Mutating a nanobody against a DUF190 domain-containing protein

The target is a DUF190 domain-containing protein from Gammaproteobacteria, possibly a single domain of it. The site is mostly helical, with acidic side chains lying beside small and hydrophobic ones. The binder is a 126-residue nanobody, numbered sequentially rather than by an antibody scheme. All structures and effects on binding described here are computed, not measured.

Target sequence: MKRETVSVVRIYLRESEHLLHRIEKLLREEGKVAGLTVLRAVEGFTGQGEKHSAFLLDLSLDLPLVIEFFDSPERVEQLLALLTAHFDLPHIITWSADRVSA

Starting nanobody: QVQLVESGGGLVQAGGSLRLSCAASGRSVSRYSMGWFRQAQGKEREFVATIGRFTGSTYYTNSVKGRFTISRDDATNTVYLQMNSLKPEDTAIYYCAAGFLAPGISYSSLESYAYWGQGTQVTVSS

Predicted complex (target, then binder):
């Protein structure tokens, strides 16, 4: 049983076909991220902005998305530096975790 | 552009402690990976410690692990190096540095840091 410290990243953004695709491409091709997961939210808002919901008639537009990935803390620093050099991503959070593997 | 000024250096007996401060102005330290380097007489500048911009993860050169602690206070725009159990071989000019960690460039590489302070002398006597 092996435990290693990783940093987990979540990037909260609004759905945009071009933005999501561009982020995934950058992370895959230049960042060489091992993997990432995209979570589609049912509902969300930021601050005093308009509430965005999957229940509305225009469900596929402007929905909250979360891009999540993890790697060693040094790799995460490098990946976030890469991302923030190319995109304005004001809602990034990170936290420390243990990755457990056999 | 950020300006960095180190303080807290001085003469201390082996086994003693010092706390170095790096006061930043012009920009917030939270925009950078922040590091400490040192240069002993006749030697190349070497990595001591860094604290990551995004994760706050800390890294240390092996010879200081367990003895030195880097920290960052965004409210006062200051980075610290707490140095405990000092040894004569820790004698050097200590430099604060600010920069960006890029893919393929290590936190311990001088090339990762674009902004440097003037340095503060630490002398550890036997």
């Amino acid at each position: 049983m092996k435990r290693e410290t990783v940093s987990v990243v979540r990037i909260y953004l609004r759905e945009s076909e071009h933005l999501l695709h561009r982020i995934e491409k950058l992370l895959r091709e230049e960042g060489k991220v091992a993997g990432l997961t995209v979570l589609r939210a049912v509902e969300g808002f930021t601050g005093q902005g308009e509430k965005h919901s999957a229940f509305l008639l225009d469900l596929s537009l402007d929905l909250p998305l979360v891009i999540e990935f993890f790697d060693s803390p040094e790799r995460v620093e490098q990946l976030l530096a890469l991302l923030t050099a190319h995109f304005d991503l004001p809602h990034i959070i990170t936290w420390s975790a243990d990755r457990v593997s056999a | 552009q950020v300006q960095l000024v180190e303080s807290g250096g001085g003469l201390v007996q082996a086994g003693g402690s010092l706390r170095l401060s790096c006061a930043a102005s012009g920009r917030s330290v939270s925009r950078y990976s922040m590091g400490w380097f040192r240069q002993a007489q006749g030697k190349e500048r070497e990595f001591v410690a860094t604290i990551g911009r995004f994760t706050g993860s800390t890294y240390y050169t092996n010879s200081v692990k367990g003895r030195f602690t880097i920290s960052r206070d965004d409210a006062t725009n200051t980075v610290y190096l707490q140095m405990n159990s000092l040894k004569p071989e820790d004698t050097a000019i200590y430099y604060c540095a600010a920069g960006f960690l890029a893919p393929g460039i290590s936190y311990s590489s001088l090339e990762s840091y674009a902004y440097w302070g003037q340095g503060t002398q630490v002398t550890v006597s036997s």

At the start, the backbones of binder Arg53, Phe54 and Thr55 in CDR2 hydrogen-bond to target Glu77, while binder Tyr59 and Tyr107 rest against target Glu74. All mutations are in the binder. Each mutant is made from and compared with the working design, the best so far, and only improvements are carried forward.

Ser106→Thr adds a methyl group to a CDR3 residue that grazes target Glu74. It is predicted to leave binding about unchanged. The threonine makes the same marginal contact, so the methyl apparently adds little here.

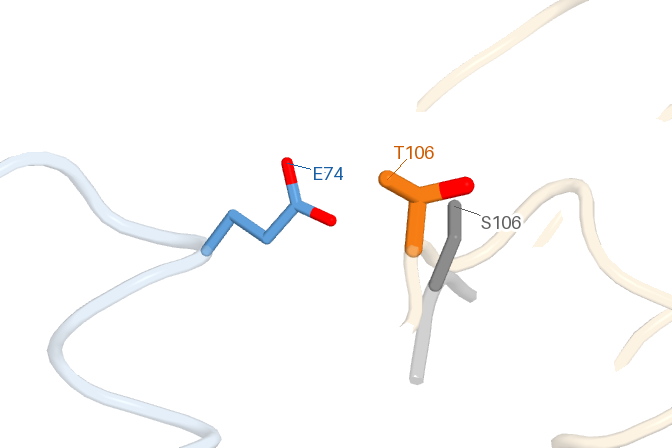
Ser106→Thr beside target Glu74, with the old side chain in gray, the new in orange and the target in blue. These views use one predicted model apiece and draw its polar contacts as dashes; the text counts only contacts that most of the models share.

Phe54→Asn and Ala102→Gln replace a CDR2 ring lying against target Glu77, Leu80, Ala81 and Thr84, and a CDR3 residue brushing target Gln78. According to the structural model, the pair decreases binding. No reliable bound arrangement emerges. Losing the ring's broad hydrophobic surface is a plausible cause, though Gln102 may contribute.

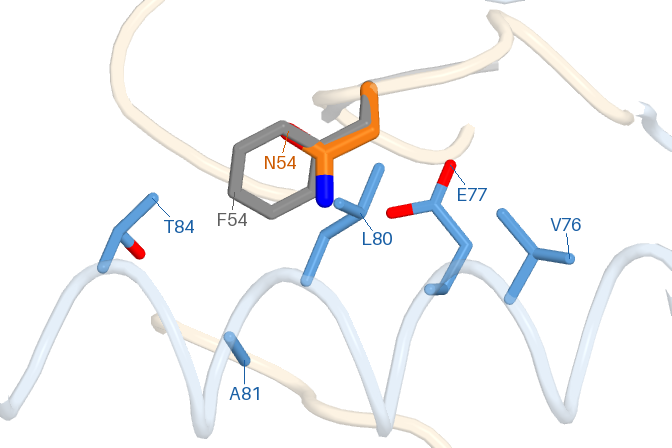
Phe54→Asn, overlaid on the earlier pose, with target Val76, Glu77, Leu80, Ala81 and Thr84.

Ser57→Tyr and Tyr59→Thr move a tyrosine along CDR2. Ser57 lightly touches target Ser7 and Pro73, while Tyr59 lies against target Glu74 and hydrogen-bonds to its backbone. Bearing both substitutions, the binder is expected to bind with about the same strength. Thr59 makes no lasting contact, but Tyr57 meets target Pro73 and Glu74 and hydrogen-bonds to the latter, so one tyrosine seems to stand in for the other.

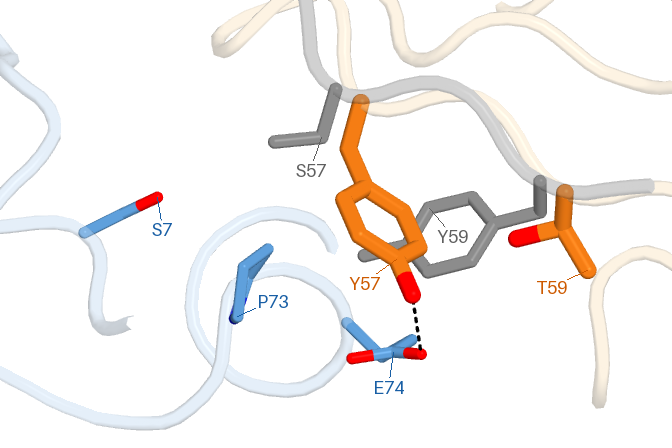
Ser57→Tyr and Tyr59→Thr with target Ser7, Pro73 and Glu74.

Leu101→Ile reshapes a CDR3 side chain resting on target Glu77 and Gln78. It leaves predicted binding much as it was. Isoleucine, which branches closer to the backbone, only skims those residues and target Ala81, suggesting that snug packing here is not essential at this stage.

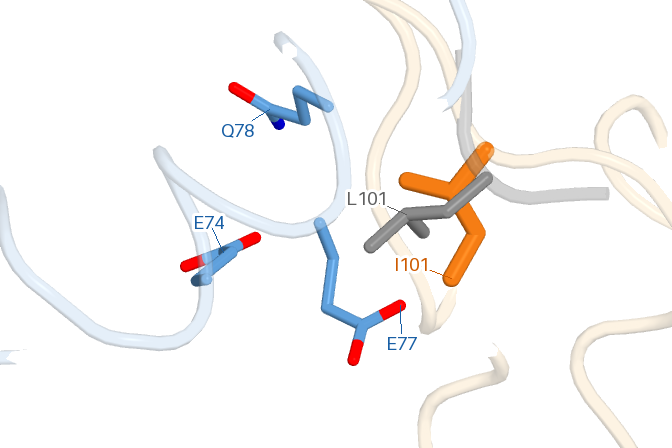
Leu101→Ile with target Glu74, Glu77 and Gln78.

Gly52→Arg and Ser57→Arg put positive charges in CDR2, where Gly52 grazes target Glu77 and Ser57 grazes target Ser7 and Pro73. In the model, they decrease binding. The nanobody cannot be placed with confidence. Although the site is acidic, long arginines may be too hard to accommodate.

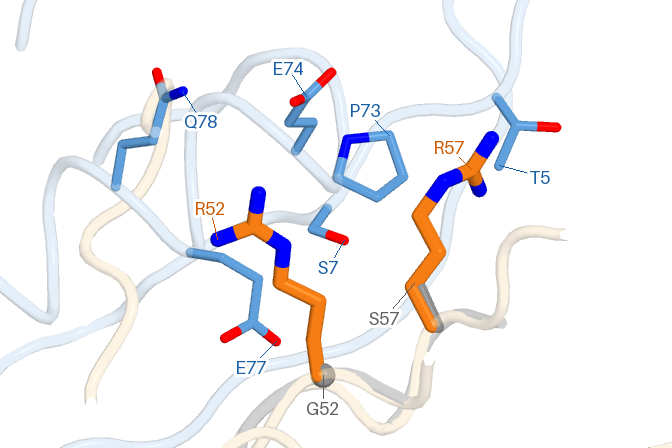
Gly52→Arg and Ser57→Arg, overlaid on the earlier pose, with target residues including Ser7, Pro73, Glu74 and Glu77.

Gly52→Glu and Ser57→Leu give the same lightly engaged positions an acid and a hydrophobic group. With them, the binder is predicted to bind less strongly. Its placement is again uncertain. Repulsion between binder Glu52 and target Glu77 is a reasonable guess, but the leucine's effect cannot be separated out.

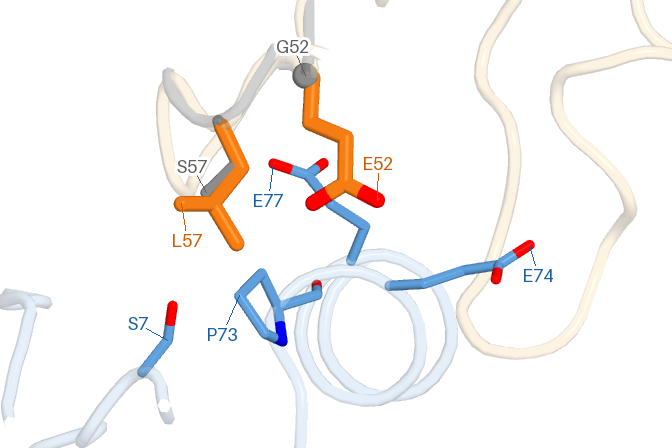
Gly52→Glu and Ser57→Leu, overlaid on the earlier pose, with target Ser7, Pro73, Glu74 and Glu77.

Gly56→Val changes a CDR2 residue in faint contact with target Glu77. It weakens computed binding. There is no dependable pose to explain why, though the loop may need a backbone shape that glycine adopts more easily than valine.

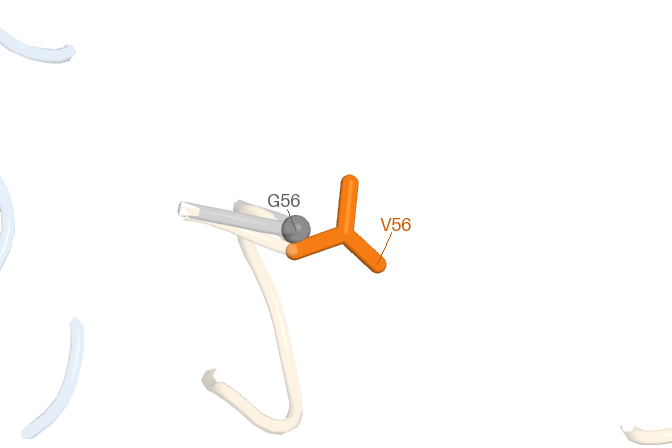
Gly56→Val, with no target residue near enough to draw.

Gly52→Leu and Ser106→Thr alter residues that only brush target Glu77 and Glu74, respectively. According to the structural model, they increase binding, and this mutant becomes the working design. Leu52 presses against target Glu77, and Thr106 hydrogen-bonds to target Glu74. Nearby, binder Ser33 gains a hydrogen bond to target Glu77 and binder Ser57 settles against target Pro73, while binder Thr55 loses its packing and side-chain bond to that glutamate. Since Ser106→Thr alone made little difference, Leu52 probably drives the gain, perhaps with the threonine's help. Compared with the arginine and glutamate mutants, this suggests that position 52 suits uncharged bulk, which can cover the glutamate's hydrocarbon stem.

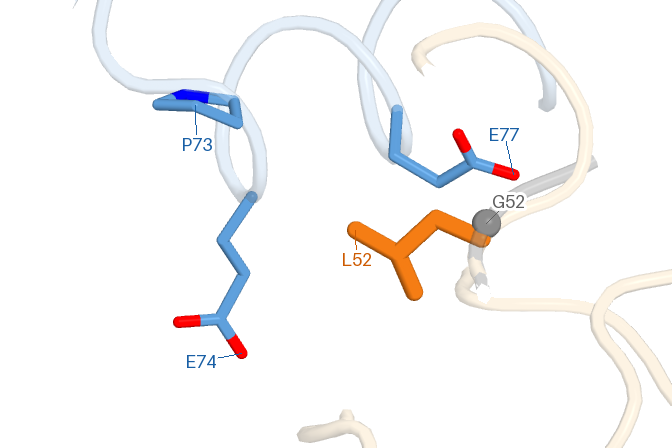
Gly52→Leu with target Pro73, Glu74 and Glu77.

Arg53→Lys and Phe54→Tyr change residues whose backbones bond to target Glu77, with Phe54 also covering the adjoining helix surface. Bearing these substitutions, the binder is modelled as binding less strongly. The contacts persist, and Tyr54 even adds a hydrogen bond to target Thr84, so they do not explain the loss.

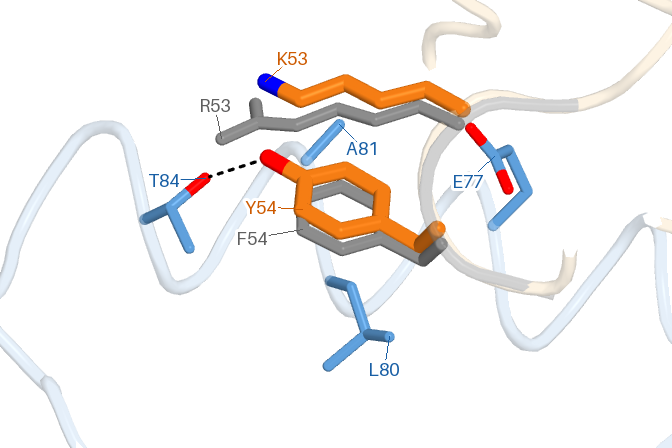
Arg53→Lys and Phe54→Tyr with target Glu77, Leu80, Ala81 and Thr84.

Ser33→Lys and Gly104→Ile replace the CDR1 serine bonded to target Glu77 and a CDR3 glycine grazing target Gln78. They greatly weaken predicted binding. No convincing complex forms in the model. Either larger side chain could crowd the interface or distort its loop.

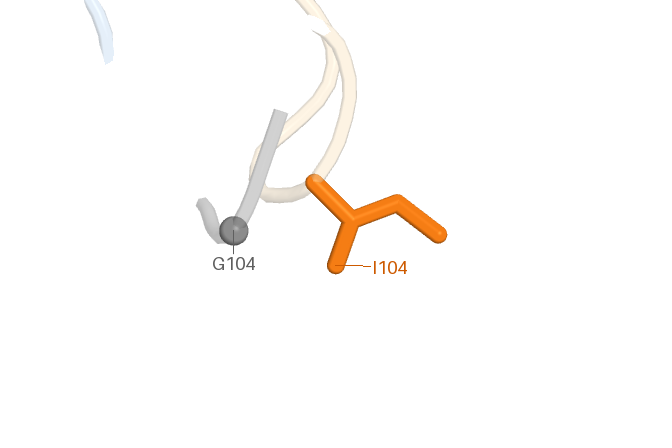
Gly104→Ile, with no target residue near enough to draw.

Phe54→Leu puts an aliphatic side chain in place of the ring on target Glu77, Leu80, Ala81 and Thr84. According to the model, it decreases binding sharply. The pose becomes uncertain, which suggests that hydrophobicity alone is insufficient and that the ring's size and flatness matter.

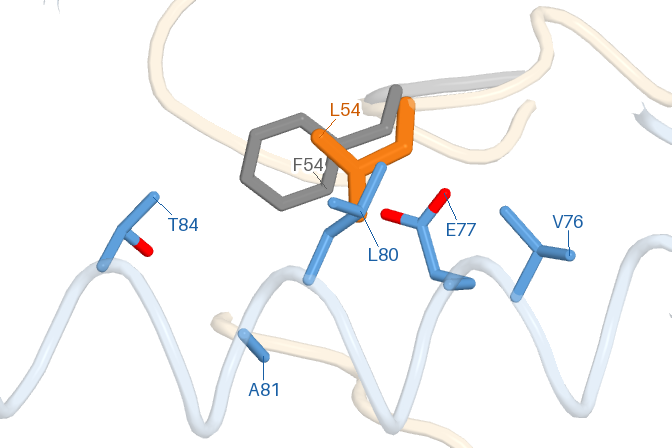
Phe54→Leu, overlaid on the earlier pose, with target Val76, Glu77, Leu80, Ala81 and Thr84.

Pro103→Ser and Tyr107→Phe change CDR3 residues lying against target Leu82 and Glu74, respectively. With both, the binder is expected to bind less strongly. It has no well-defined placement. The cost could come from losing the proline's nonpolar contact, the tyrosine's hydroxyl, or both.

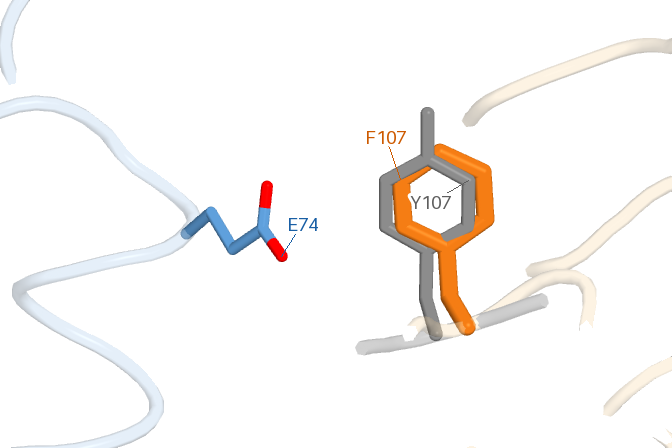
Tyr107→Phe with target Glu74.

Phe54→His changes the type of ring facing target Glu77, Leu80, Ala81 and Thr84. It is predicted to weaken binding greatly. The model settles on no trustworthy pose. Histidine is aromatic, but probably too small and polar for this largely nonpolar patch.

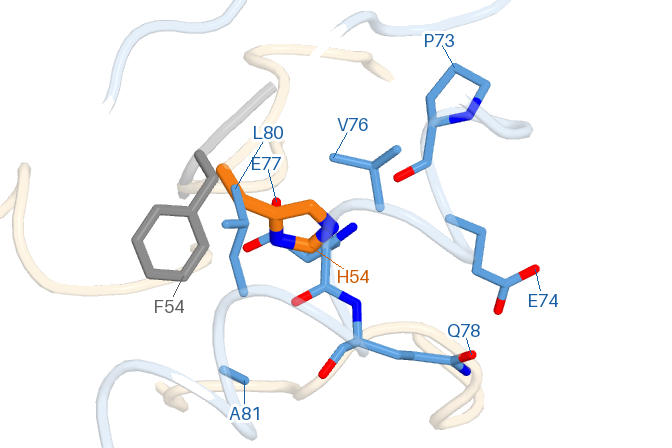
Phe54→His, overlaid on the earlier pose, with target residues including Val76, Glu77, Leu80 and Ala81.

Tyr107→Leu replaces the CDR3 ring resting on target Glu74. In the structural model, it decreases binding. New contacts cannot be read reliably. Both this mutant and the one containing Phe107 are consistent with a preference for a ring with a polar tip beside the glutamate.

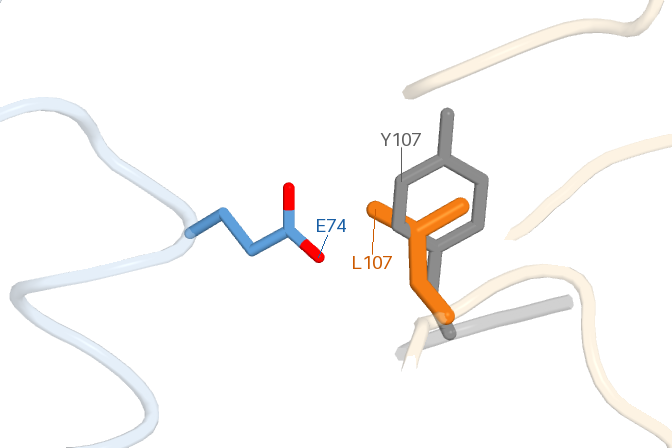
Tyr107→Leu with target Glu74.

Arg53→Tyr and Phe54→Leu shift the aromatic ring one place along the segment whose backbone holds target Glu77. Bearing them, the binder is predicted to bind far less strongly. No credible pose remains. Leu54 alone is similarly costly, so a neighbouring ring apparently cannot replace Phe54.

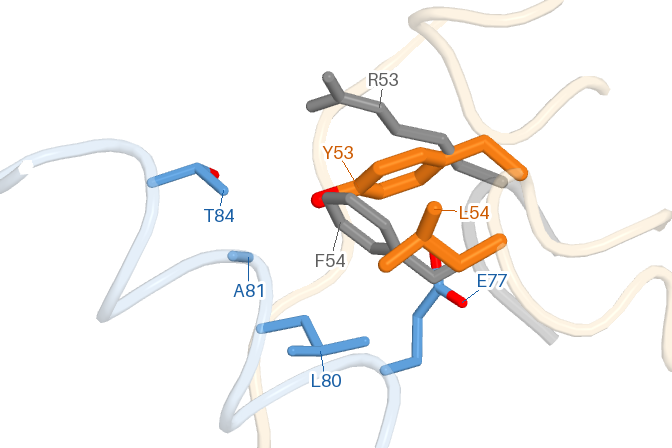
Arg53→Tyr and Phe54→Leu, overlaid on the earlier pose, with target Glu77, Leu80, Ala81 and Thr84.

Pro103→Ile replaces the CDR3 proline touching target Leu82. It strengthens predicted binding and joins Leu52 and Thr106 in the working design. Ile103 lies against target Gln78. The larger hydrophobic side chain may fit the helix better, and removing proline's backbone constraint may let the loop adjust.

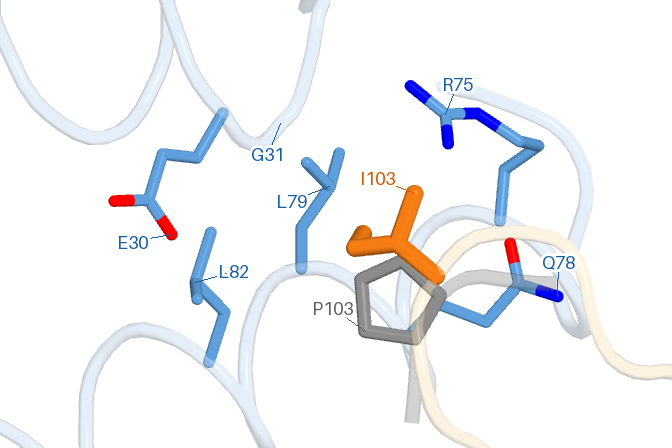
Pro103→Ile with target Glu30, Gly31, Arg75, Gln78, Leu79 and Leu82.

Ala114→Asp adds a negative charge at a CDR3 position with no persistent target contact. According to the model, it decreases binding greatly. Asp114 has no steady contact either, so the interface offers no explanation. An indirect effect on loop shape is possible.

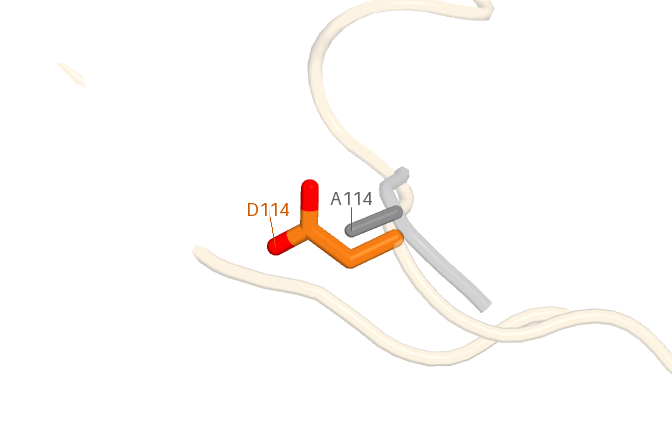
Ala114→Asp, with no target residue near enough to draw.

Ser33→Leu and Phe100→Thr replace the serine hydrogen-bonded to target Glu77 and a CDR3 residue skimming target Ala81. With this pair, the binder is expected to bind more strongly, and both enter the working design. Leu33 only grazes target Glu77, and Thr100 likewise grazes target Ala81. Binder Leu52 gains contact with target Pro73, while binder Thr55 loses its backbone bond to target Glu77. These changes do not clearly explain the gain. The loops may sit slightly differently, and neither mutation can be credited alone.

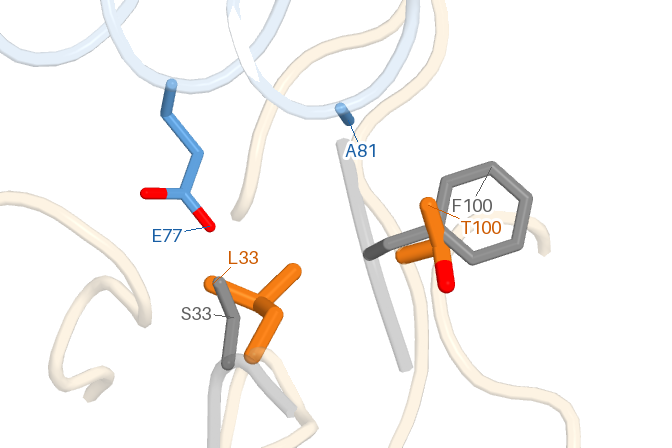
Ser33→Leu and Phe100→Thr with target Glu77 and Ala81.

The best design overall carries Ser33→Leu, Gly52→Leu, Phe100→Thr, Pro103→Ile and Ser106→Thr. It is predicted to bind far better than the starting nanobody, with moderate confidence in the modelled interface.

Final sequence: QVQLVESGGGLVQAGGSLRLSCAASGRSVSRYLMGWFRQAQGKEREFVATILRFTGSTYYTNSVKGRFTISRDDATNTVYLQMNSLKPEDTAIYYCAAGTLAIGITYSSLESYAYWGQGTQVTVSS

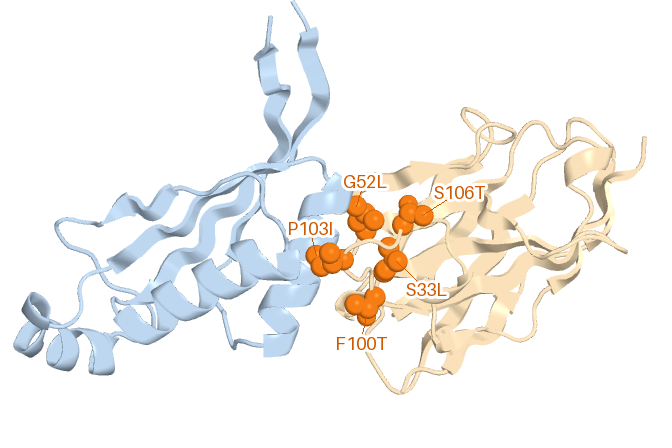
The final complex, with the target in pale blue, the binder in pale orange and side chains that differ from the start as orange spheres.

The predictions favor a binder that holds the target's Pro73 to Thr84 helix with both CDR2 and CDR3. In CDR2, they favor phenylalanine at 54 over target Leu80, Ala81 and Thr84, backbone hydrogen bonds from 53 and 54 to target Glu77, and leucine at 52 against target Pro73 and Glu77. In CDR3, they favor isoleucine at 103, which in the final design reaches target Gly31, Gln78, Leu79 and Leu82, while the backbones of binder Ala102 and Ile105 bond to target Gln78. Binder Thr106 and Tyr107 engage target Glu74. Binder position 101 tolerates leucine or isoleucine in the starting design, and Leu33 with Thr100 is favored as a pair.

The predictions argue against replacing binder Phe54 or Tyr107, and against valine at 56 or aspartate at 114. Mutants with a charge at binder position 33 or 52 also fare worse, though each carries a second mutation. Despite its glutamates, this site appears to prefer well-fitted nonpolar side chains and uncharged hydrogen-bond donors to added positive charge.